The target was a bacterial zinc ribbon domain-containing protein.

Target sequence: MRGRMLPCERCGRMVTIRSKGLCPACRAKELPPKERAAIRVKAKPKGKSLAVFFGAHVARLSMTRRSATGAYIPCPGVSNICHLYPKRKYKSVAEDNDNIIYLTADEHTRFDYLLDTMDFDRLLEEFGDTWLLVAKKMRDLAPRVEEAGKLKTRLLSWIEENKDYF

Starting nanobody sequence: QVQLVEYGGGSVQAGGYLRLSCVASGSVSKILSAGWYRQAPGKERELVASIRTSRRTNYADSVKGRFTISRDNAKNTVYLQMNSLKPEDTAVYYCAAKFLGGNGQTYWGQGTQVTVSS

All structures and binding outcomes described here were predicted by computation, and none was measured in an experiment.

## Mutant 1: S54A

In the binder's CDR2 loop, S54 formed a hydrogen bond with the target's D121. With S54A, predicted binding was about the same, and the starting design was retained. The alanine made no lasting contact, but binder R56 gained a salt bridge to D121, which may have offset the loss of the hydroxyl.

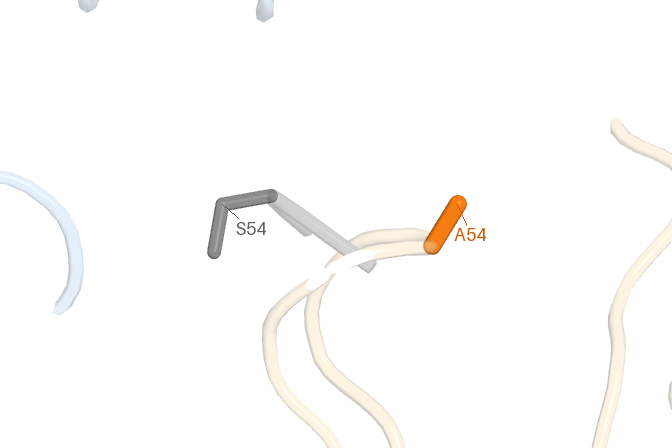
S54A, with the old binder laid onto the new pose, the old side chain gray and the new one orange; target residues, blue in other close-ups, are too distant to appear. Only one of the repeated predictions is pictured each time, with dashes for its possible hydrogen bonds; some don't hold up in repeat predictions, and the text doesn't count them.

## Mutant 2: I31F, T53L, R55Y

The backbone of I31, in CDR1, hydrogen-bonded to target Y165. In CDR2, T53 hydrogen-bonded to target D121 and rested against L124 and Y165, while R55 grazed target E161.

The mutant was predicted to bind worse and was dropped. It could not be placed reliably on the target, so its contacts were unknown. Leucine cannot replace threonine's side-chain hydrogen bond, but any of the mutations could have been responsible.

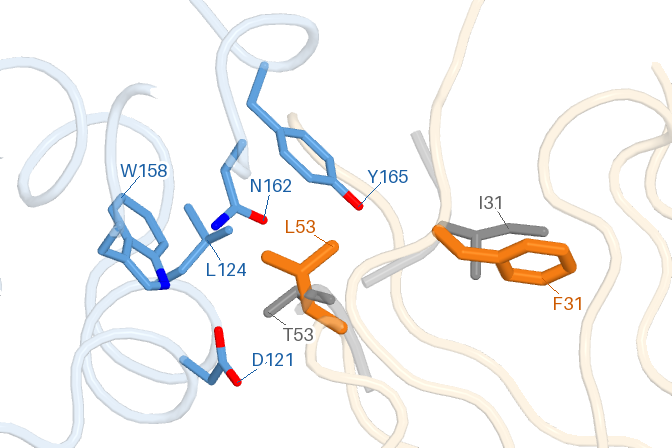
T53L and I31F, with target D121, L124, W158, N162 and Y165.

## Mutant 3: L32S, T53K, G104A

L32, in CDR1, lay against target L124, E125 and Y165. Binder T53 bonded to target D121, and G104, in CDR3, only brushed target E125.

Predicted binding was far weaker than for the starting design, with no dependable pose. Serine may have removed useful nonpolar surface, and lysine may have been too long for its site, though their effects could not be separated.

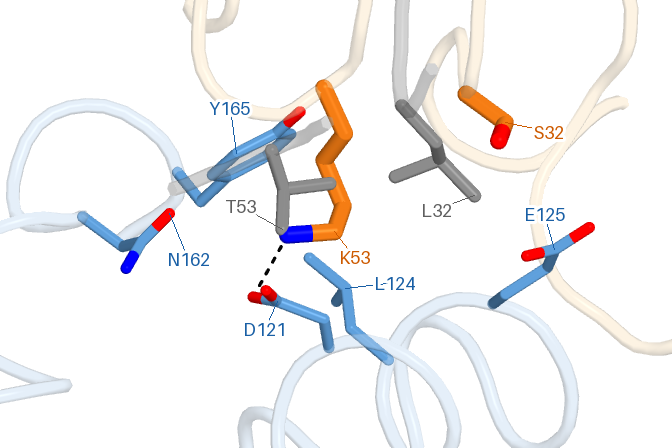
T53K and L32S, with target D121, L124, E125, N162 and Y165.

## Mutant 4: T53N

Here binder T53, which bonded to target D121 and touched L124 and Y165, was changed alone. The mutant was predicted to bind better and became the best design so far.

N53 kept those contacts, packed against D121 and added a hydrogen bond to target N162. Asparagine's amide reaches farther than threonine's hydroxyl and can both donate and accept hydrogen bonds, which probably let it link the two polar partners.

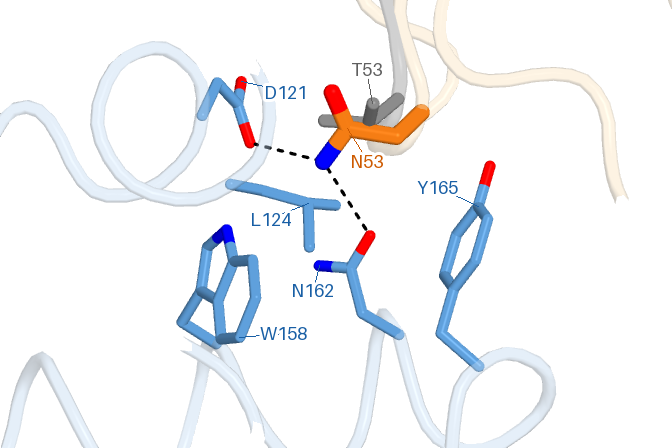
T53N, with target D121, L124, W158, N162 and Y165.

## Mutant 5: L100D

L100, in CDR3, sat against target G128 and L132. Replacing it with aspartate made predicted binding much weaker, so the leucine stayed. No reliable pose emerged. A short, charged side chain probably suited this nonpolar patch poorly, since burying a carboxylate without a partner is costly.

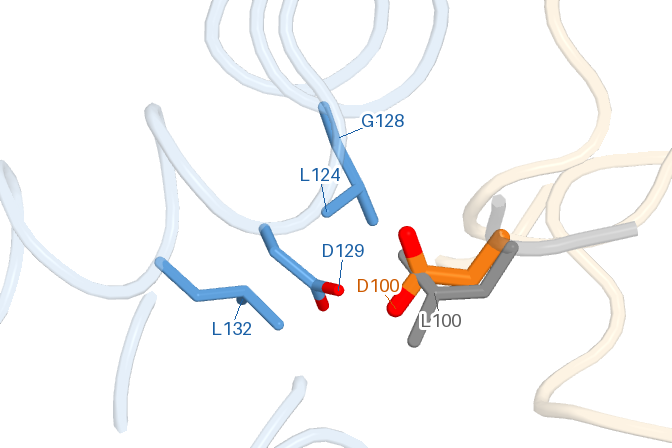
L100D laid onto the earlier design's pose, with target L124, G128, D129 and L132.

## Mutant 6: K30N, L32I, R52K

K30, in CDR1, hydrogen-bonded to the backbone of target D164 and leaned on D164 and Y165. Binder L32 touched target L124, E125 and Y165, and R52, in CDR2, formed a salt bridge with target D121.

This mutant was predicted to bind far worse than the best design so far, and its placement was uncertain. Even conservative swaps alter shape: isoleucine branches nearer the backbone, and lysine lacks arginine's broad guanidinium group. Either could have mattered, as could shortening K30.

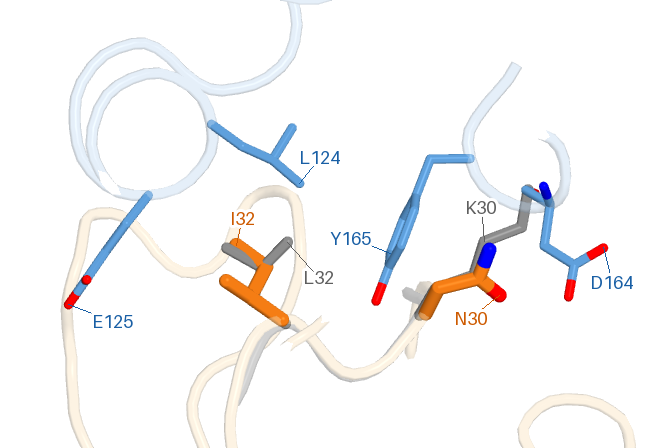
L32I and K30N laid onto the earlier design's pose, with target L124, E125, D164 and Y165.

## Mutant 7: N53Y

Binder N53 bridged target D121 and N162 while lying against L124 and Y165. Tyrosine gave far weaker predicted binding, and N53 was kept. There was no trustworthy pose to inspect, but the ring was probably too bulky for the site and unable to reproduce the amide's hydrogen bonds.

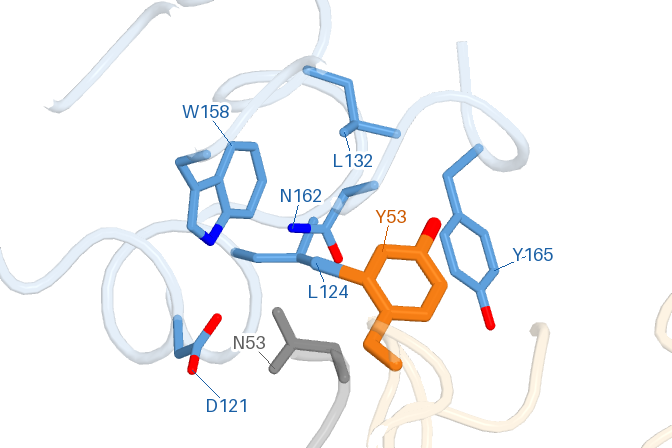
N53Y, with target D121, L124, L132, W158, N162 and Y165.

## Mutant 8: K30A, L32I, S54G

Binder K30 contacted target D164 and Y165, and binder L32 contacted L124, E125 and Y165. By now, binder S54 only skimmed target D121, E161 and N162.

Predicted binding was weaker, and the mutations were discarded. No pose was dependable. L32I also appeared in mutant 6, hinting that branching near the backbone fitted poorly, but both mutants lost K30 as well.

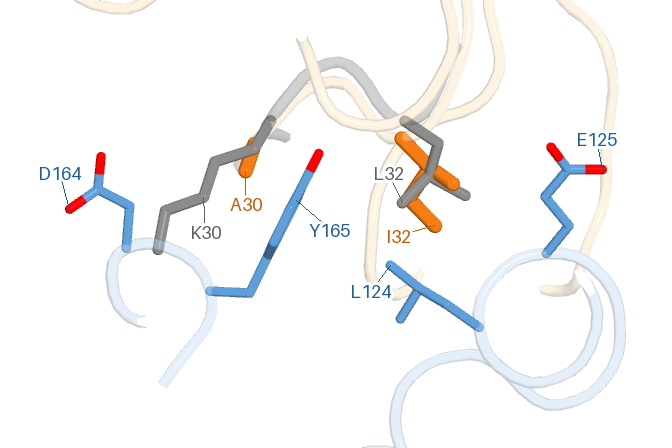
L32I and K30A, with target L124, E125, D164 and Y165.

## Mutant 9: L32M

Binder L32, resting on target L124, E125 and Y165, was changed to methionine. The mutant was predicted to bind far better, and L32M joined T53N in the best design so far.

M32 lay against target D121, L124 and E125. In CDR3, L100 now reached target Y165, and G101 formed backbone-to-backbone hydrogen bonds with target L124 and E125. Binder K30 lost its hydrogen bond to D164, and binder K98 lost a salt bridge to E125. The flexible, unbranched methionine may have let CDR3 settle more closely, outweighing those losses.

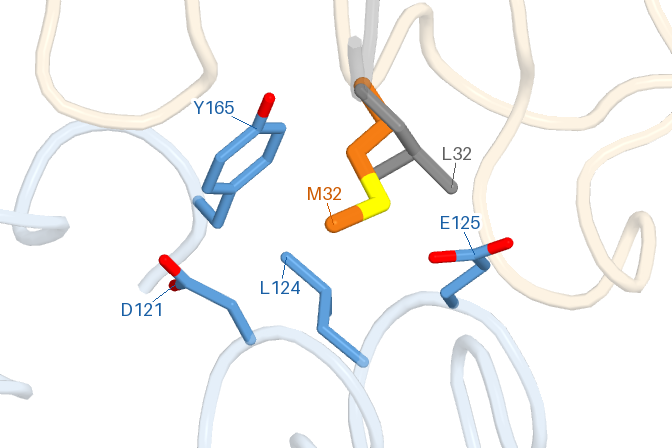
L32M, with target D121, L124, E125 and Y165.

## Mutant 10: G102D

G102, in CDR3, shared a backbone-to-backbone hydrogen bond with target E125. Aspartate left predicted binding essentially unchanged and was not adopted. D102 made the same bond, probably because a main-chain contact need not depend on the side chain.

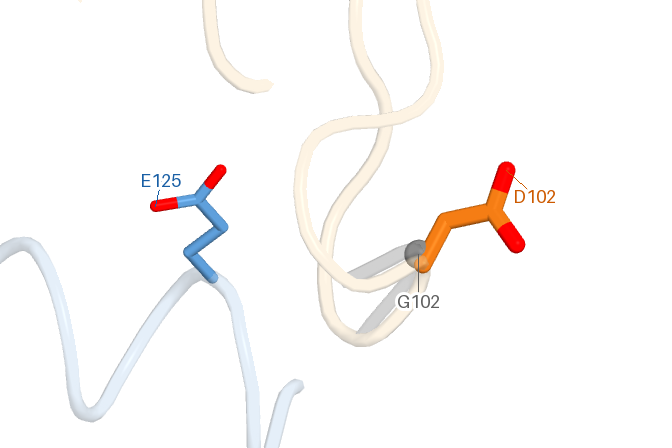
G102D, with target E125.

## Mutant 11: L100M

Binder L100 now touched target L124, G128 and Y165. The methionine mutant was predicted to bind about as well, so leucine remained. M100 kept those contacts and also reached target D129 and L132. Both nonpolar side chains seemed to cover the patch adequately, and touching more residues brought no evident gain.

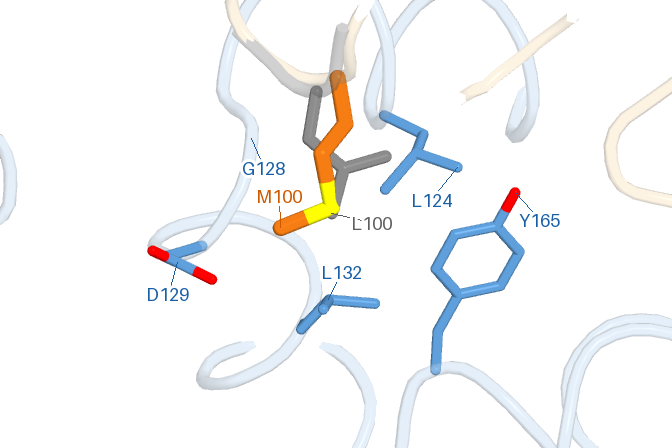
L100M, with target L124, G128, D129, L132 and Y165.

## Mutant 12: R55E

Binder R55 formed a salt bridge with target D164 in the best design so far. Reversing its charge greatly weakened predicted binding, and arginine was retained. The mutant had no reliable placement, but glutamate likely turned an attraction into a repulsion.

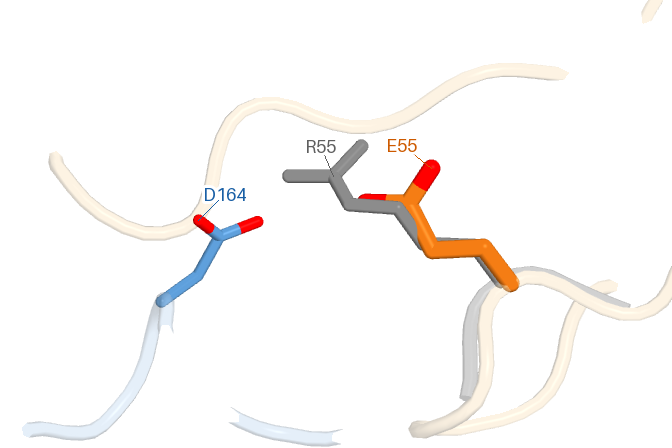
R55E laid onto the earlier design's pose, with target D164.

## Mutant 13: I31L, G102K, N103Y

All three binder residues made hydrogen bonds through their backbones: I31 to target Y165, and G102 and N103 to the backbone of target E125. The mutant was predicted to bind far worse and was set aside.

L31 kept its bond, but K102 only grazed target T69, and Y103 made no stable contact. The binder-to-target contacts M32–D121, R55–D164 and L100–L124 were lost, while K30–D164 and S54–D121 hydrogen bonds and N53–D121 packing appeared. Loss of CDR3's hold on E125 was a plausible cause, though no single mutation could be blamed.

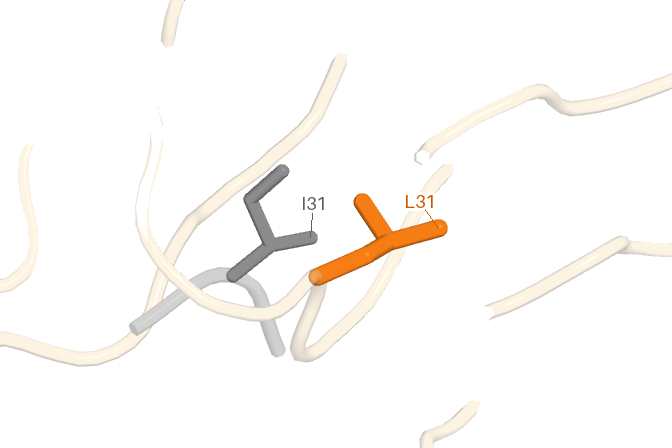
I31L, with no target residue near enough to be drawn.

## Mutant 14: K30T, N53S, G102K

Binder K30 rested on target Y165, N53 bridged target D121 and N162, and G102 bonded to the backbone of target E125. Predicted binding was far weaker, leaving the best design so far unchanged.

T30 still touched Y165. S53 kept D121 and Y165 but lost N162 and L124, and K102 had no lasting contact. Binder M32 left D121, and L100 left L124 and Y165. Binder R52 gained a salt bridge to target D119, and both R52 and S54 made new contacts with D121, apparently without compensating. G102K, shared with mutant 13, was a suspect but was never tested alone.

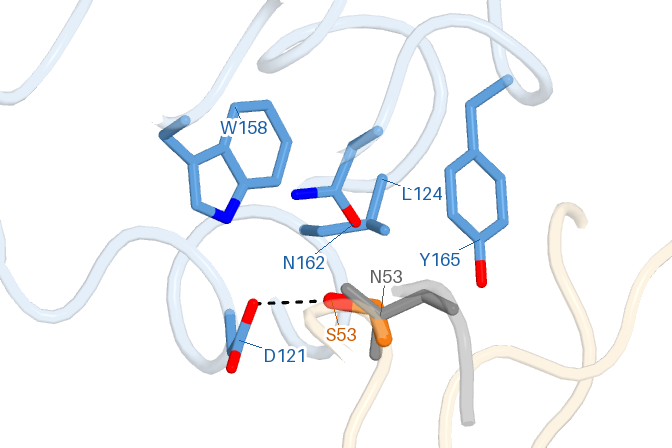
N53S, with target D121, L124, W158, N162 and Y165.

## Mutant 15: M32R

Binder M32 lay against target D121, L124 and E125. With arginine there, the design was predicted to bind much worse, so methionine stayed. No convincing pose was found. Despite its acidic neighbours, this position probably needed nonpolar packing against L124 more than a positive charge.

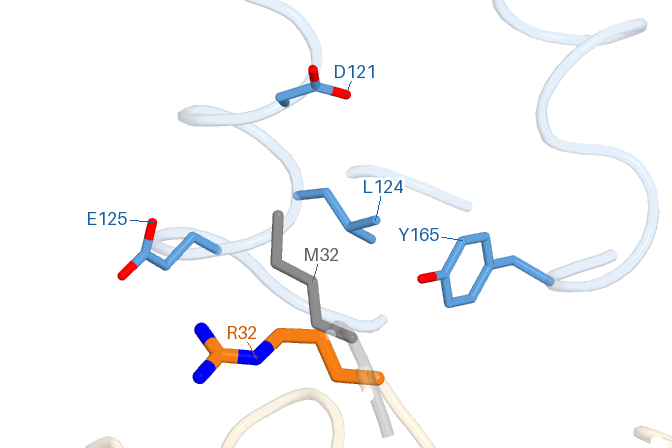
M32R, with target D121, L124, E125 and Y165.

## Mutant 16: K30R, S54D, N103G

Binder K30 touched target Y165, S54 brushed target E161 and N162, and N103 bonded to the backbone of target E125. Predicted binding was stronger, and all three mutations were kept.

R30 formed a salt bridge with target D129 and a hydrogen bond to the backbone of Y165, while G103 preserved the bond to E125. D54 lay against E161, an ordinarily unfavorable pairing of like charges. The arginine's contacts may have driven the gain, but no mutant isolated them.

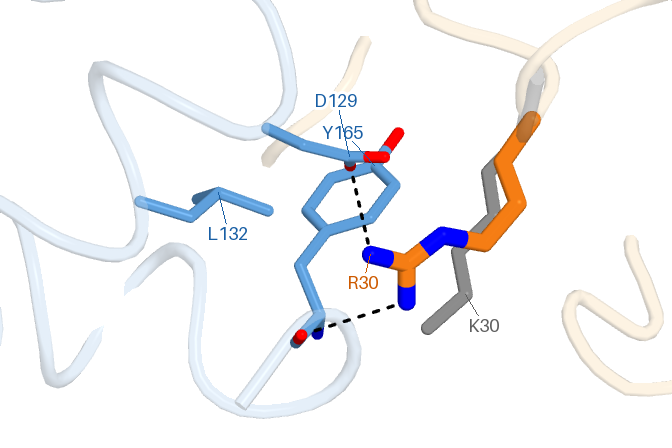
K30R, with target D129, L132 and Y165.

## The final design

Mutant 16 was the best design overall. It carried K30R, L32M, T53N, S54D and N103G, was predicted to bind far better than the starting nanobody, and had a confidently modelled interface.

Final sequence: QVQLVEYGGGSVQAGGYLRLSCVASGSVSRIMSAGWYRQAPGKERELVASIRNDRRTNYADSVKGRFTISRDNAKNTVYLQMNSLKPEDTAVYYCAAKFLGGGGQTYWGQGTQVTVSS

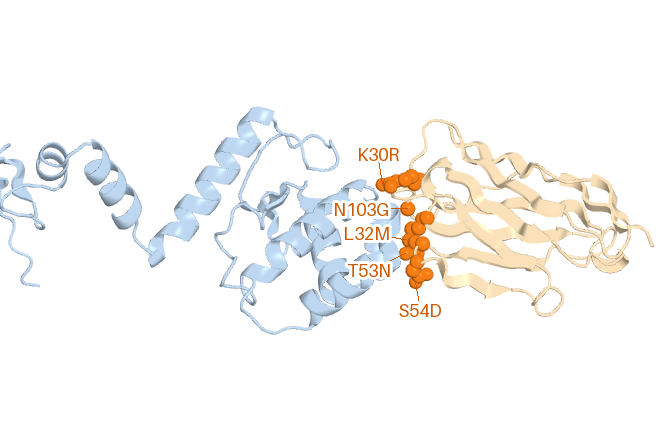
The whole final complex, with the target pale blue, the binder pale orange and side chains that differ from the start as orange spheres.

## What this target wants from a binder

The predictions favored a binder that covered target L124 and Y165 and complemented the acidic residues around them on this mostly helical surface. The clearest preferences were for flexible, nonpolar methionine at binder position 32 and compact asparagine at 53, bridging target D121 and N162. Position 100 accepted either leucine or methionine.

Around this core, binder R30, R52, R55 and R56 paired with target D129, D121, D164 and E161, respectively. Target Y165 hydrogen-bonded to the binder's framework R71 and to its backbone at 31 and 32. Binder glycines 101 to 104 held target E125 through their backbones.

The predictions argued against arginine at 32, a bulky ring at 53 and negative charge at 55 or 100, and less certainly against isoleucine at 32 and lysine at 102. Charge had to be judged site by site, since aspartate was tolerated at 102 and present at 54 in the final design.